Antibody Fv variants against a Bacillales sigma-24 subunit

Our target is the RNA polymerase sigma-24 subunit, ECF subfamily, from Bacillales.

Target sequence: MGVCSFDKEAGTKRLETRYMLNTEEGVESLLKDVNKIRETAYTRGDMASIDLLVDLRHAIDKSGMTQKQRLAIELLYYKDLSVINVASIMNCDISTVSRHRKAGLKHITKIFTKWEYV

Starting Fv, numbered sequentially along each chain: VH: EVQLVQSGAEVKKPGASVKVSCKASGYTFTSYDIHWVRQAPGQGLEWIGGIDPSDGDPKYRQKFQGRVTMTADTSTSTVYMELSSLRSEDTAVYYCARENLGIVEGGYVFTLDVWGQGTLVTVSS VL: DVQVTQSPSSLSASVGDRVTITCRSSQSLLKVDGANALSWYLHKPGKAPQLLIYEASNRASGVPDRFSGSGSGTDFTLTISSLQPEDFATYYCMQYYSPTITFGQGTKVEIK

Predicted structure:
Amino acid sequence: MGVCSFDKEAGTKRLETRYMLNTEEGVESLLKDVNKIRETAYTRGDMASIDLLVDLRHAIDKSGMTQKQRLAIELLYYKDLSVINVASIMNCDISTVSRHRKAGLKHITKIFTKWEYV
Amino acid sequence: EVQLVQSGAEVKKPGASVKVSCKASGYTFTSYDIHWVRQAPGQGLEWIGGIDPSDGDPKYRQKFQGRVTMTADTSTSTVYMELSSLRSEDTAVYYCARENLGIVEGGYVFTLDVWGQGTLVTVSS
Amino acid sequence: DVQVTQSPSSLSASVGDRVTITCRSSQSLLKVDGANALSWYLHKPGKAPQLLIYEASNRASGVPDRFSGSGSGTDFTLTISSLQPEDFATYYCMQYYSPTITFGQGTKVEIK
């Protein structure tokens, strides 16, 4: 008897505990892996990973973060750009990009904590 | 609906100060920067500066550094621009405008997408 | 500051004419992501400015197909392929590459 369907709840829980989504460090670790997870999830039909990616997108959208915080998250993690290139694109200094990134991570972490991840 | 509503026209003498308000509604005030742009009679548009209302952090064009102060009051969703040591060449219509940043395919967009109605400031002796 | 200079300062044209406006920057506006930090705005007296073109060549939402932008680096062009009565206005290029924002001096398009 092969597994005809992936155990979505168990796979999701394993990913949640791997990344520790109730911490900023864990949320950043997930974001750093987002493109790798996306590539693997769609290539192999990993529904737990697909659901996590959808939840991450919802957390970003439902957070109270500013445009600049959201842009920093999108450019640093989804576009995978260096902080120097992000600063050039956003027309600000590197320390300003870091502030936006940290604030964005905090907002996402609050949403995952509200959703009772981990 | 997204709106920026500015305070009314002002008449000032040289050397005085003026403080123009810009009240935002219909969106999350702290999520978008507000910029100030003016147009003197017979002249083009001139950027003065902008402010991030989430932390009150302003950026000014060098020409105005030392004469302009921008502030944000999140309790009233209002941005203020104060210009001091007024001269006759400061006579202009002053606009506030909302910065909109968005990620689009292949890049991102910086726009000034919503503008206030303008405030005429006249500096005359 | 990065300066942008428009040409011509004004022009007279008839409805249906093709209109070309140029914008030249004192330095390259090409960002590291390959996009140019240049936009085009339309401004009528008594109205707020209206965005036409962003990132040098992309039409903003709701902007008619007759408006197009081109160019890269230091030289940019706004083209109106067939001028309409509502297009008589002043047009500005705007750069946001440097820490500051700079508008061109404007190009007034008047009815002939």

Every structure here is a computed model, and every binding outcome is a prediction from those models, not a measurement.

1. We begin with light-chain P99L, at a CDR-L3 proline that only grazes target Asn91. Against the starting design, our first incumbent, the mutant is predicted to be equivalent. The leucine rests on target Met90, and light-chain Thr100 meets target Asn91, but these contacts apparently add little, so proline stays.

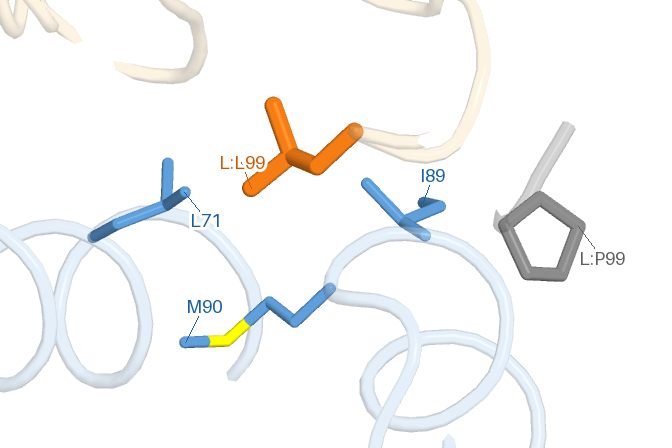
Light-chain P99L near target Leu71, Ile89 and Met90, with the old binder laid onto the new pose (old side chain gray, new orange, target blue). In every panel, a dashed line is a polar contact in that particular model; the description keeps to bonds found in a majority of the models.

2. Next is heavy-chain Y32R/N100F/G107F. Tyr32 in CDR-H1 lies against target Gln67; in CDR-H3, Asn100 brushes that glutamine and Gly107 has no lasting contact. Predicted binding holds steady versus the incumbent. Arg32 hydrogen-bonds to target Gln67 and Phe100 leans on it, while Phe107 finds no stable partner. Extra contact with this glutamine seems to offer little.

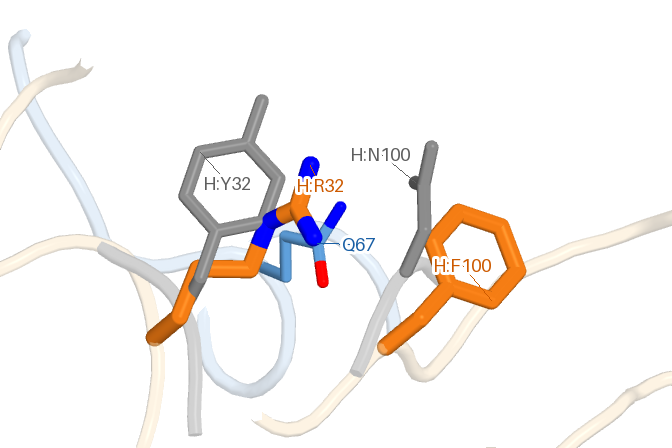
Heavy-chain Y32R/N100F beside target Gln67.

3. Heavy-chain L101N changes a CDR-H3 leucine that touches target Gln67 and Leu71 and hydrogen-bonds to Gln67 through its backbone. Upon this change, the complex is predicted to form more readily, giving us a new incumbent. Asn101 keeps only the backbone bond, but the pose shifts: heavy-chain Asp52 forms a salt bridge with target Arg99, and heavy-chain Tyr108 reaches target Met90. The benefit may come from that repositioning.

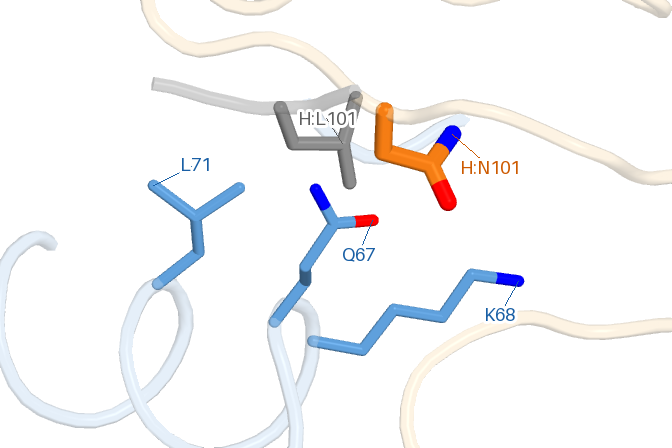
Heavy-chain L101N with target Gln67, Lys68 and Leu71.

4. Heavy-chain D57Q neutralizes a CDR-H2 aspartate that lies against target Arg99 in a salt bridge. The prediction puts the mutant level with the incumbent. Glutamine keeps the packing without the bridge, a loss perhaps cushioned by heavy-chain Asp52 and Asp55, which pair with the same arginine.

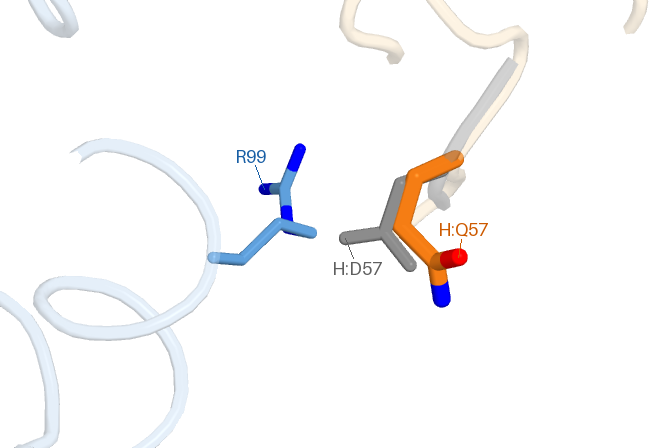
Heavy-chain D57Q beside target Arg99.

5. Now take heavy-chain S54T/I103F. Ser54 in CDR-H2 skims target Thr66 and Gln69, while Ile103 in CDR-H3 sits on target Leu71. Predicted binding deteriorates. Thr54 remains peripheral and Phe103 still meets the leucine, but heavy-chain Asp57 loses both its packing and its salt bridge with target Arg99. Added bulk at either site may disturb the fit.

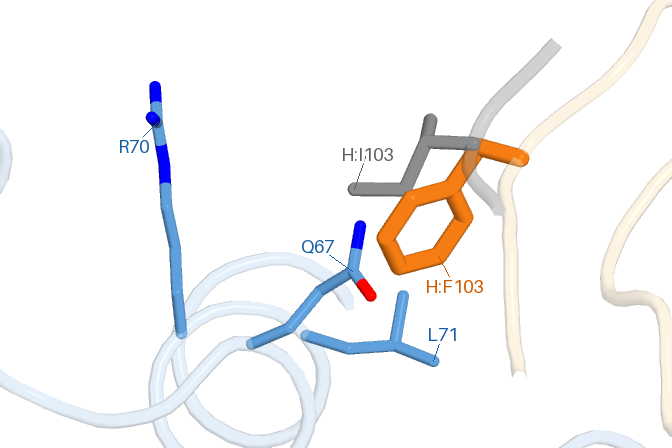
Heavy-chain I103F with target Gln67, Arg70 and Leu71.

6. Here heavy-chain S31E/Y108V joins light-chain K31L. Ser31 lightly touches target residues 65 to 67, and Tyr108 covers target Leu71, Ile89 and Met90. Lys31 lies along target Ile89, hydrogen-bonding to its backbone and to target Asn91. The modelled complex forms far less readily. Glu31 gains contacts and Val108 stays on the hydrophobic patch, though off Met90, while Leu31 cannot make the lysine's hydrogen bonds. Losing those bonds or the aromatic ring could be responsible.

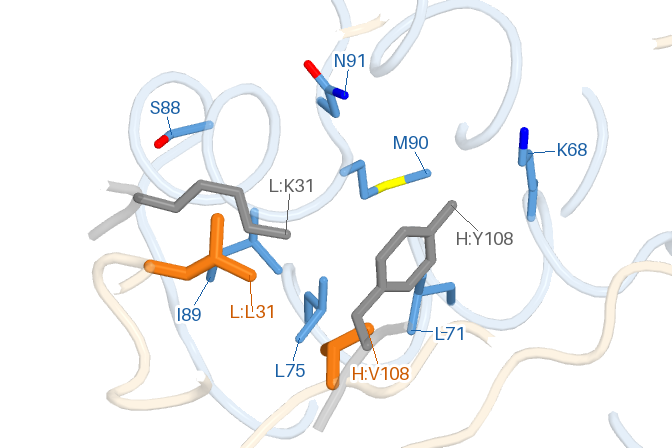
Heavy-chain Y108V and light-chain K31L near target Leu71, Ile89, Met90 and Asn91.

7. Heavy-chain N101G comes with light-chain V32L/D33F. Asn101 bonds through its backbone to target Gln67; in CDR-L1, Val32 contacts target Asn85, Ser88 and Ile89, and Asp33 also meets Ile89. This mutant is predicted to be worse than the incumbent. Gly101 and Phe33 preserve their predecessors' contacts, but Leu32 holds only target Asn85, and heavy-chain Tyr108 leaves target Ile89. Larger side chains may fit poorly here, though glycine's flexibility could also matter.

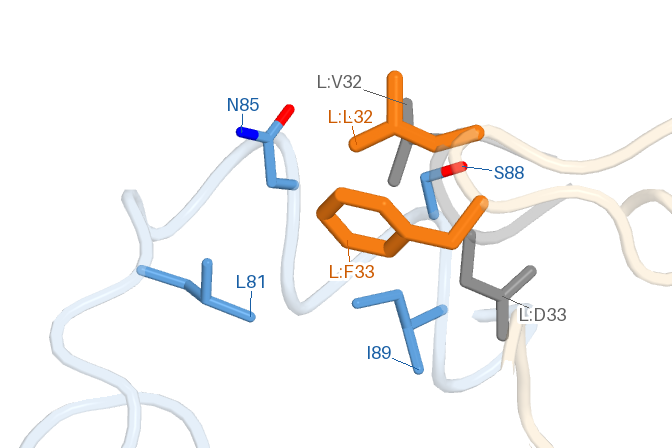
Light-chain V32L/D33F with target Asn85, Ser88 and Ile89.

8. Consider heavy-chain S54Y/D57S/I103R. Ser54 is at the interface's edge, Asp57 pairs with target Arg99, and Ile103 rests on target Leu71. Predicted binding deteriorates sharply. The antibody adopts a different pose, with Tyr54 on target Lys114 and Arg103 in a salt bridge with target Asp55. A charge facing a hydrophobic surface, together with a lost acid, plausibly disfavors the original arrangement.

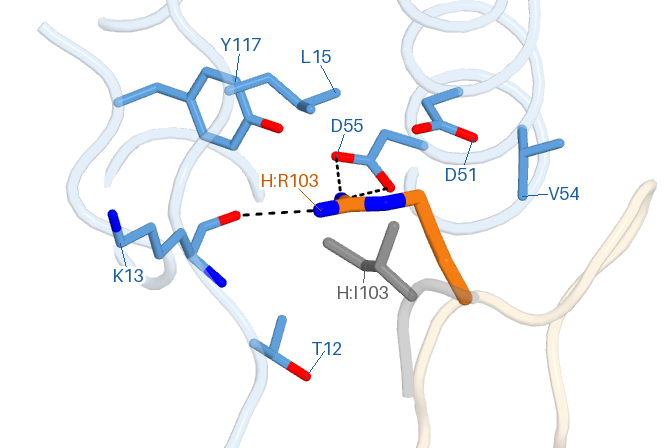
Heavy-chain I103R near target Lys13, Leu15 and Asp55, with the old binder laid onto the new pose.

9. Heavy-chain E99S is paired with light-chain V32S. Glu99 in CDR-H3 makes a salt bridge with target Lys68, and Val32 nestles against target Asn85, Ser88 and Ile89. The complex is expected to form far less readily. No reliable pose emerges, so we can only infer that serine replaces neither the charge nor the nonpolar surface.

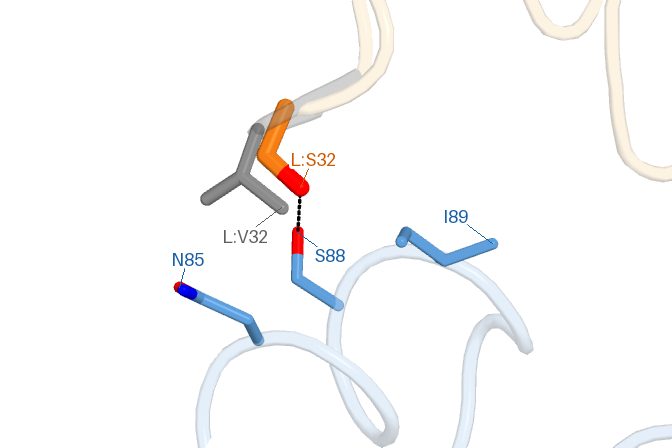
Light-chain V32S with target Asn85, Ser88 and Ile89.

10. Next, heavy-chain D55W accompanies light-chain K31F/S98T. Asp55 pairs with target Arg99, Lys31 bonds to target Ile89 and Asn91, and Ser98 in CDR-L3 touches target Asn91 and bonds to the backbone of target Cys92. Against the incumbent, the prediction is far worse. The pose is too uncertain to read, but exchanging charged partners for bulky aromatics is a plausible cause.

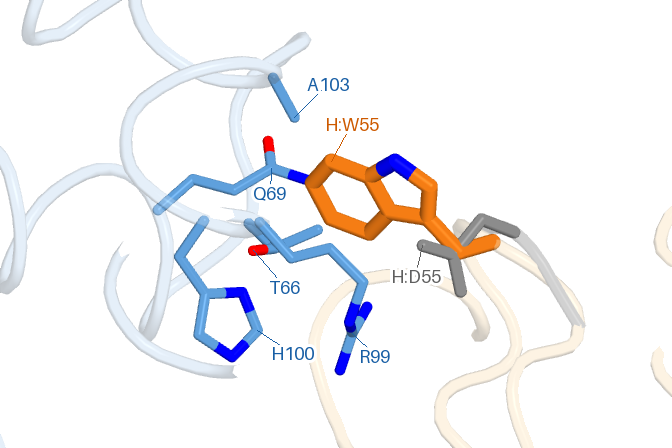
Heavy-chain D55W near target Thr66, Arg99 and His100, with the mutant laid onto the earlier pose.

11. Light-chain V32D alone changes the valine facing target Asn85, Ser88 and Ile89. Computed binding falls steeply versus the incumbent. Aspartate scarcely reaches those residues, and light-chain Lys31 loses its hydrogen bond to target Asn91. This isolated change suggests that a compact nonpolar group suits the site, where a carboxylate would be costly to bury.

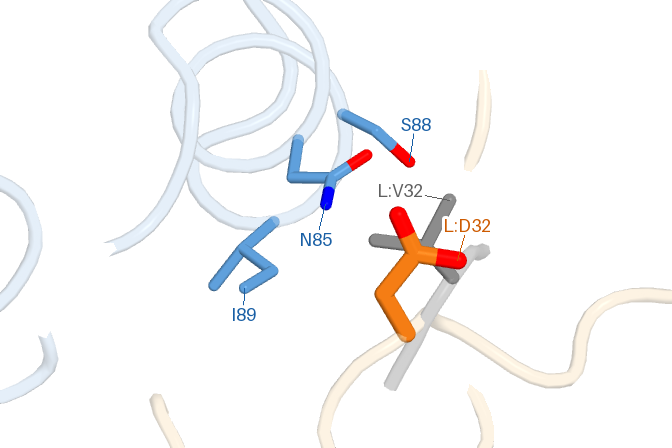
Light-chain V32D with target Asn85, Ser88 and Ile89.

12. Heavy-chain I103Y with light-chain K31Q replaces the isoleucine on target Leu71 and the lysine bonded to target Ile89 and Asn91. Upon these changes, the modelled complex forms much less readily. There is no dependable pose to explain why. Both positions have appeared in other unfavorable combinations, so either could contribute.

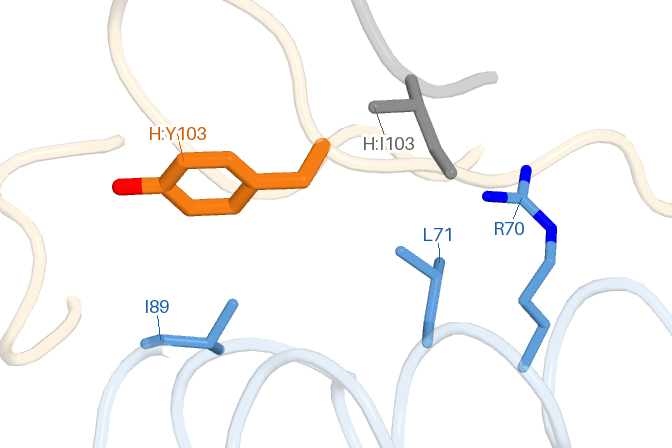
Heavy-chain I103Y near target Arg70, Leu71 and Ile89, with the mutant laid onto the earlier pose.

13. Heavy-chain Y32H exchanges the CDR-H1 ring lying against target Gln67. Mutant and incumbent are predicted to be equivalent. Histidine keeps the contact and adds a hydrogen bond, as arginine did, suggesting that this position accepts various side chains that reach the glutamine.

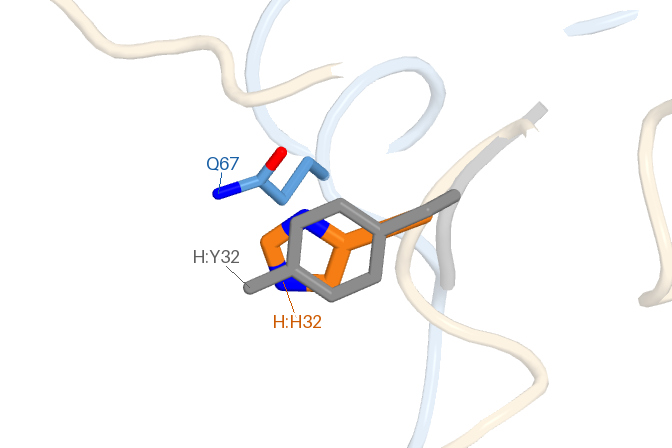
Heavy-chain Y32H beside target Gln67.

14. Now we combine heavy-chain D57N with light-chain K31N/V32N. Asp57 bridges to target Arg99, while the light-chain pair engages target Asn85, Ser88, Ile89 and Asn91. Predicted binding deteriorates greatly. Asn57 keeps packing without the bridge, Asn31 loses the lysine's bonds, and Asn32 trades packing for a hydrogen bond to target Asn85. Since neutral Gln57 is tolerated, the light-chain changes are the likelier cause.

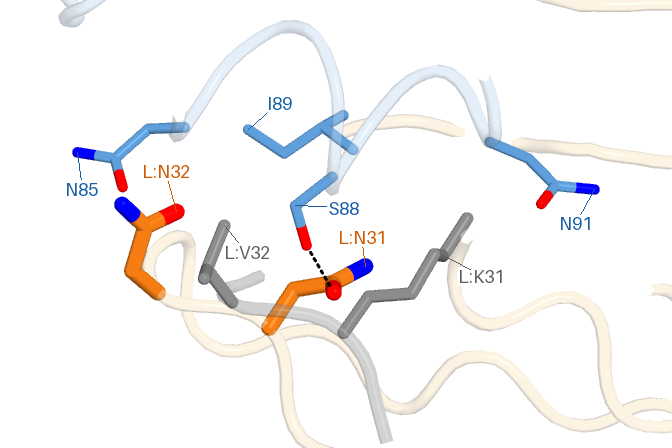
Light-chain K31N/V32N with target Asn85, Ser88, Ile89 and Asn91.

15. Heavy-chain P58A comes with light-chain A37N. Pro58 in CDR-H2 has no persistent target contact, and Ala37 in CDR-L1 just brushes target Asn91. The complex is predicted to form more readily, and this becomes the incumbent. Asn37 packs against and hydrogen-bonds to target Asn91, and light-chain Tyr96 bonds to target Lys68, although heavy-chain Asp52 and Asp55 release target Arg99. The new bonds may help, or Ala58, still out of contact, may relax its loop.

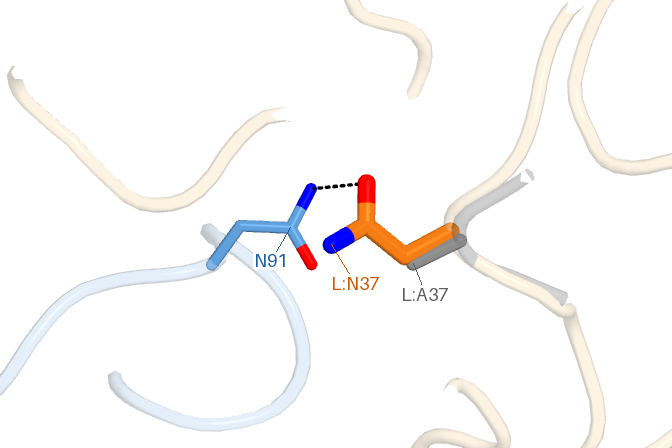
Light-chain A37N beside target Asn91.

16. Heavy-chain N101L joins light-chain N37A/Y96Q. Asn101 now touches target Gln67 and Lys68, Asn37 bonds to target Asn91, and Tyr96 in CDR-L3 bonds to target Lys68 while resting on Asn91. The mutant is predicted to be better than the incumbent and replaces it. In a shifted pose, Leu101 meets target Leu71, Ala37 loses contact, and Gln96 bonds through its backbone to target Asn91. Heavy-chain Asp52 and Asp55 regain their bridges to target Arg99, which may contribute, though no single change can be credited.

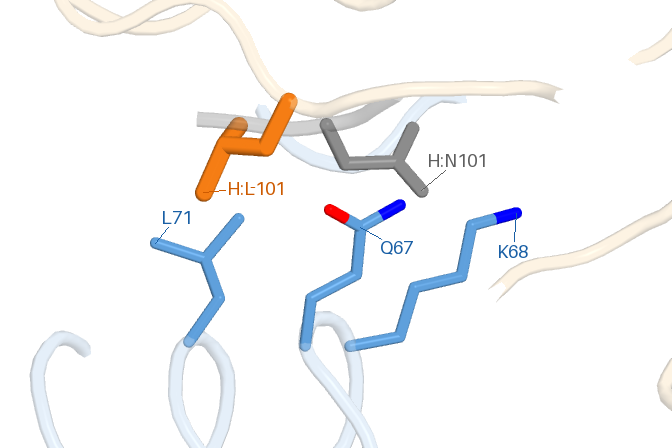
Heavy-chain N101L with target Gln67, Lys68 and Leu71.

That last mutant is the best overall: VH: EVQLVQSGAEVKKPGASVKVSCKASGYTFTSYDIHWVRQAPGQGLEWIGGIDPSDGDAKYRQKFQGRVTMTADTSTSTVYMELSSLRSEDTAVYYCARENLGIVEGGYVFTLDVWGQGTLVTVSS VL: DVQVTQSPSSLSASVGDRVTITCRSSQSLLKVDGANALSWYLHKPGKAPQLLIYEASNRASGVPDRFSGSGSGTDFTLTISSLQPEDFATYYCMQQYSPTITFGQGTKVEIK

With heavy-chain 101 and light-chain 37 restored, it differs from the start only by heavy-chain P58A and light-chain Y96Q, yet its predicted binding is far better and its interface is modelled with confidence.

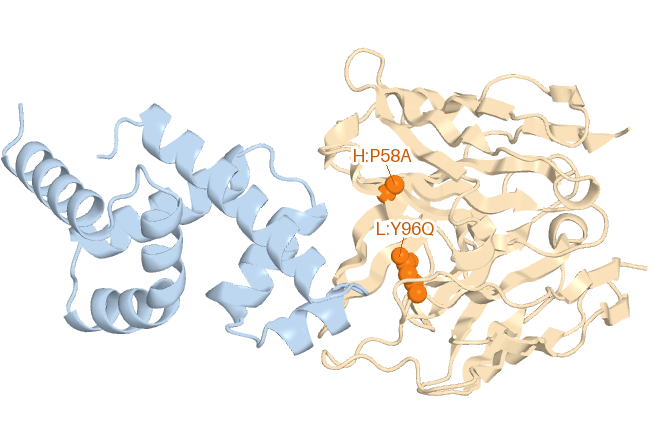
The final complex, with the target pale blue, the binder pale orange and side chains differing from the start as orange spheres.

So what does this target want? The predictions favor acids facing its basic residues: heavy-chain Asp33 and Glu99 at target Lys68, and heavy-chain Asp52, Asp55 and Asp57 around target Arg99, where the charge of Asp57 alone appears dispensable. They favor nonpolar and aromatic cover, from heavy-chain Leu101, Tyr108 and Phe110, over target Leu71, Leu75, Ile89 and Met90, although asparagine also serves at 101. Target Gln67 and Asn91 are held largely by the binder's backbone. In the light chain, the preference is for a long hydrogen-bond donor, Lys31, and a compact nonpolar Val32 beside target Ile89. Heavy-chain Ala58 and light-chain Gln96 are favored together, with neither tested alone.

The clearest thing to avoid is an acid at light-chain 32. Combined changes also argue, less directly, against polar or larger residues there, against replacing light-chain Lys31, and against aromatic or charged side chains at heavy-chain 103.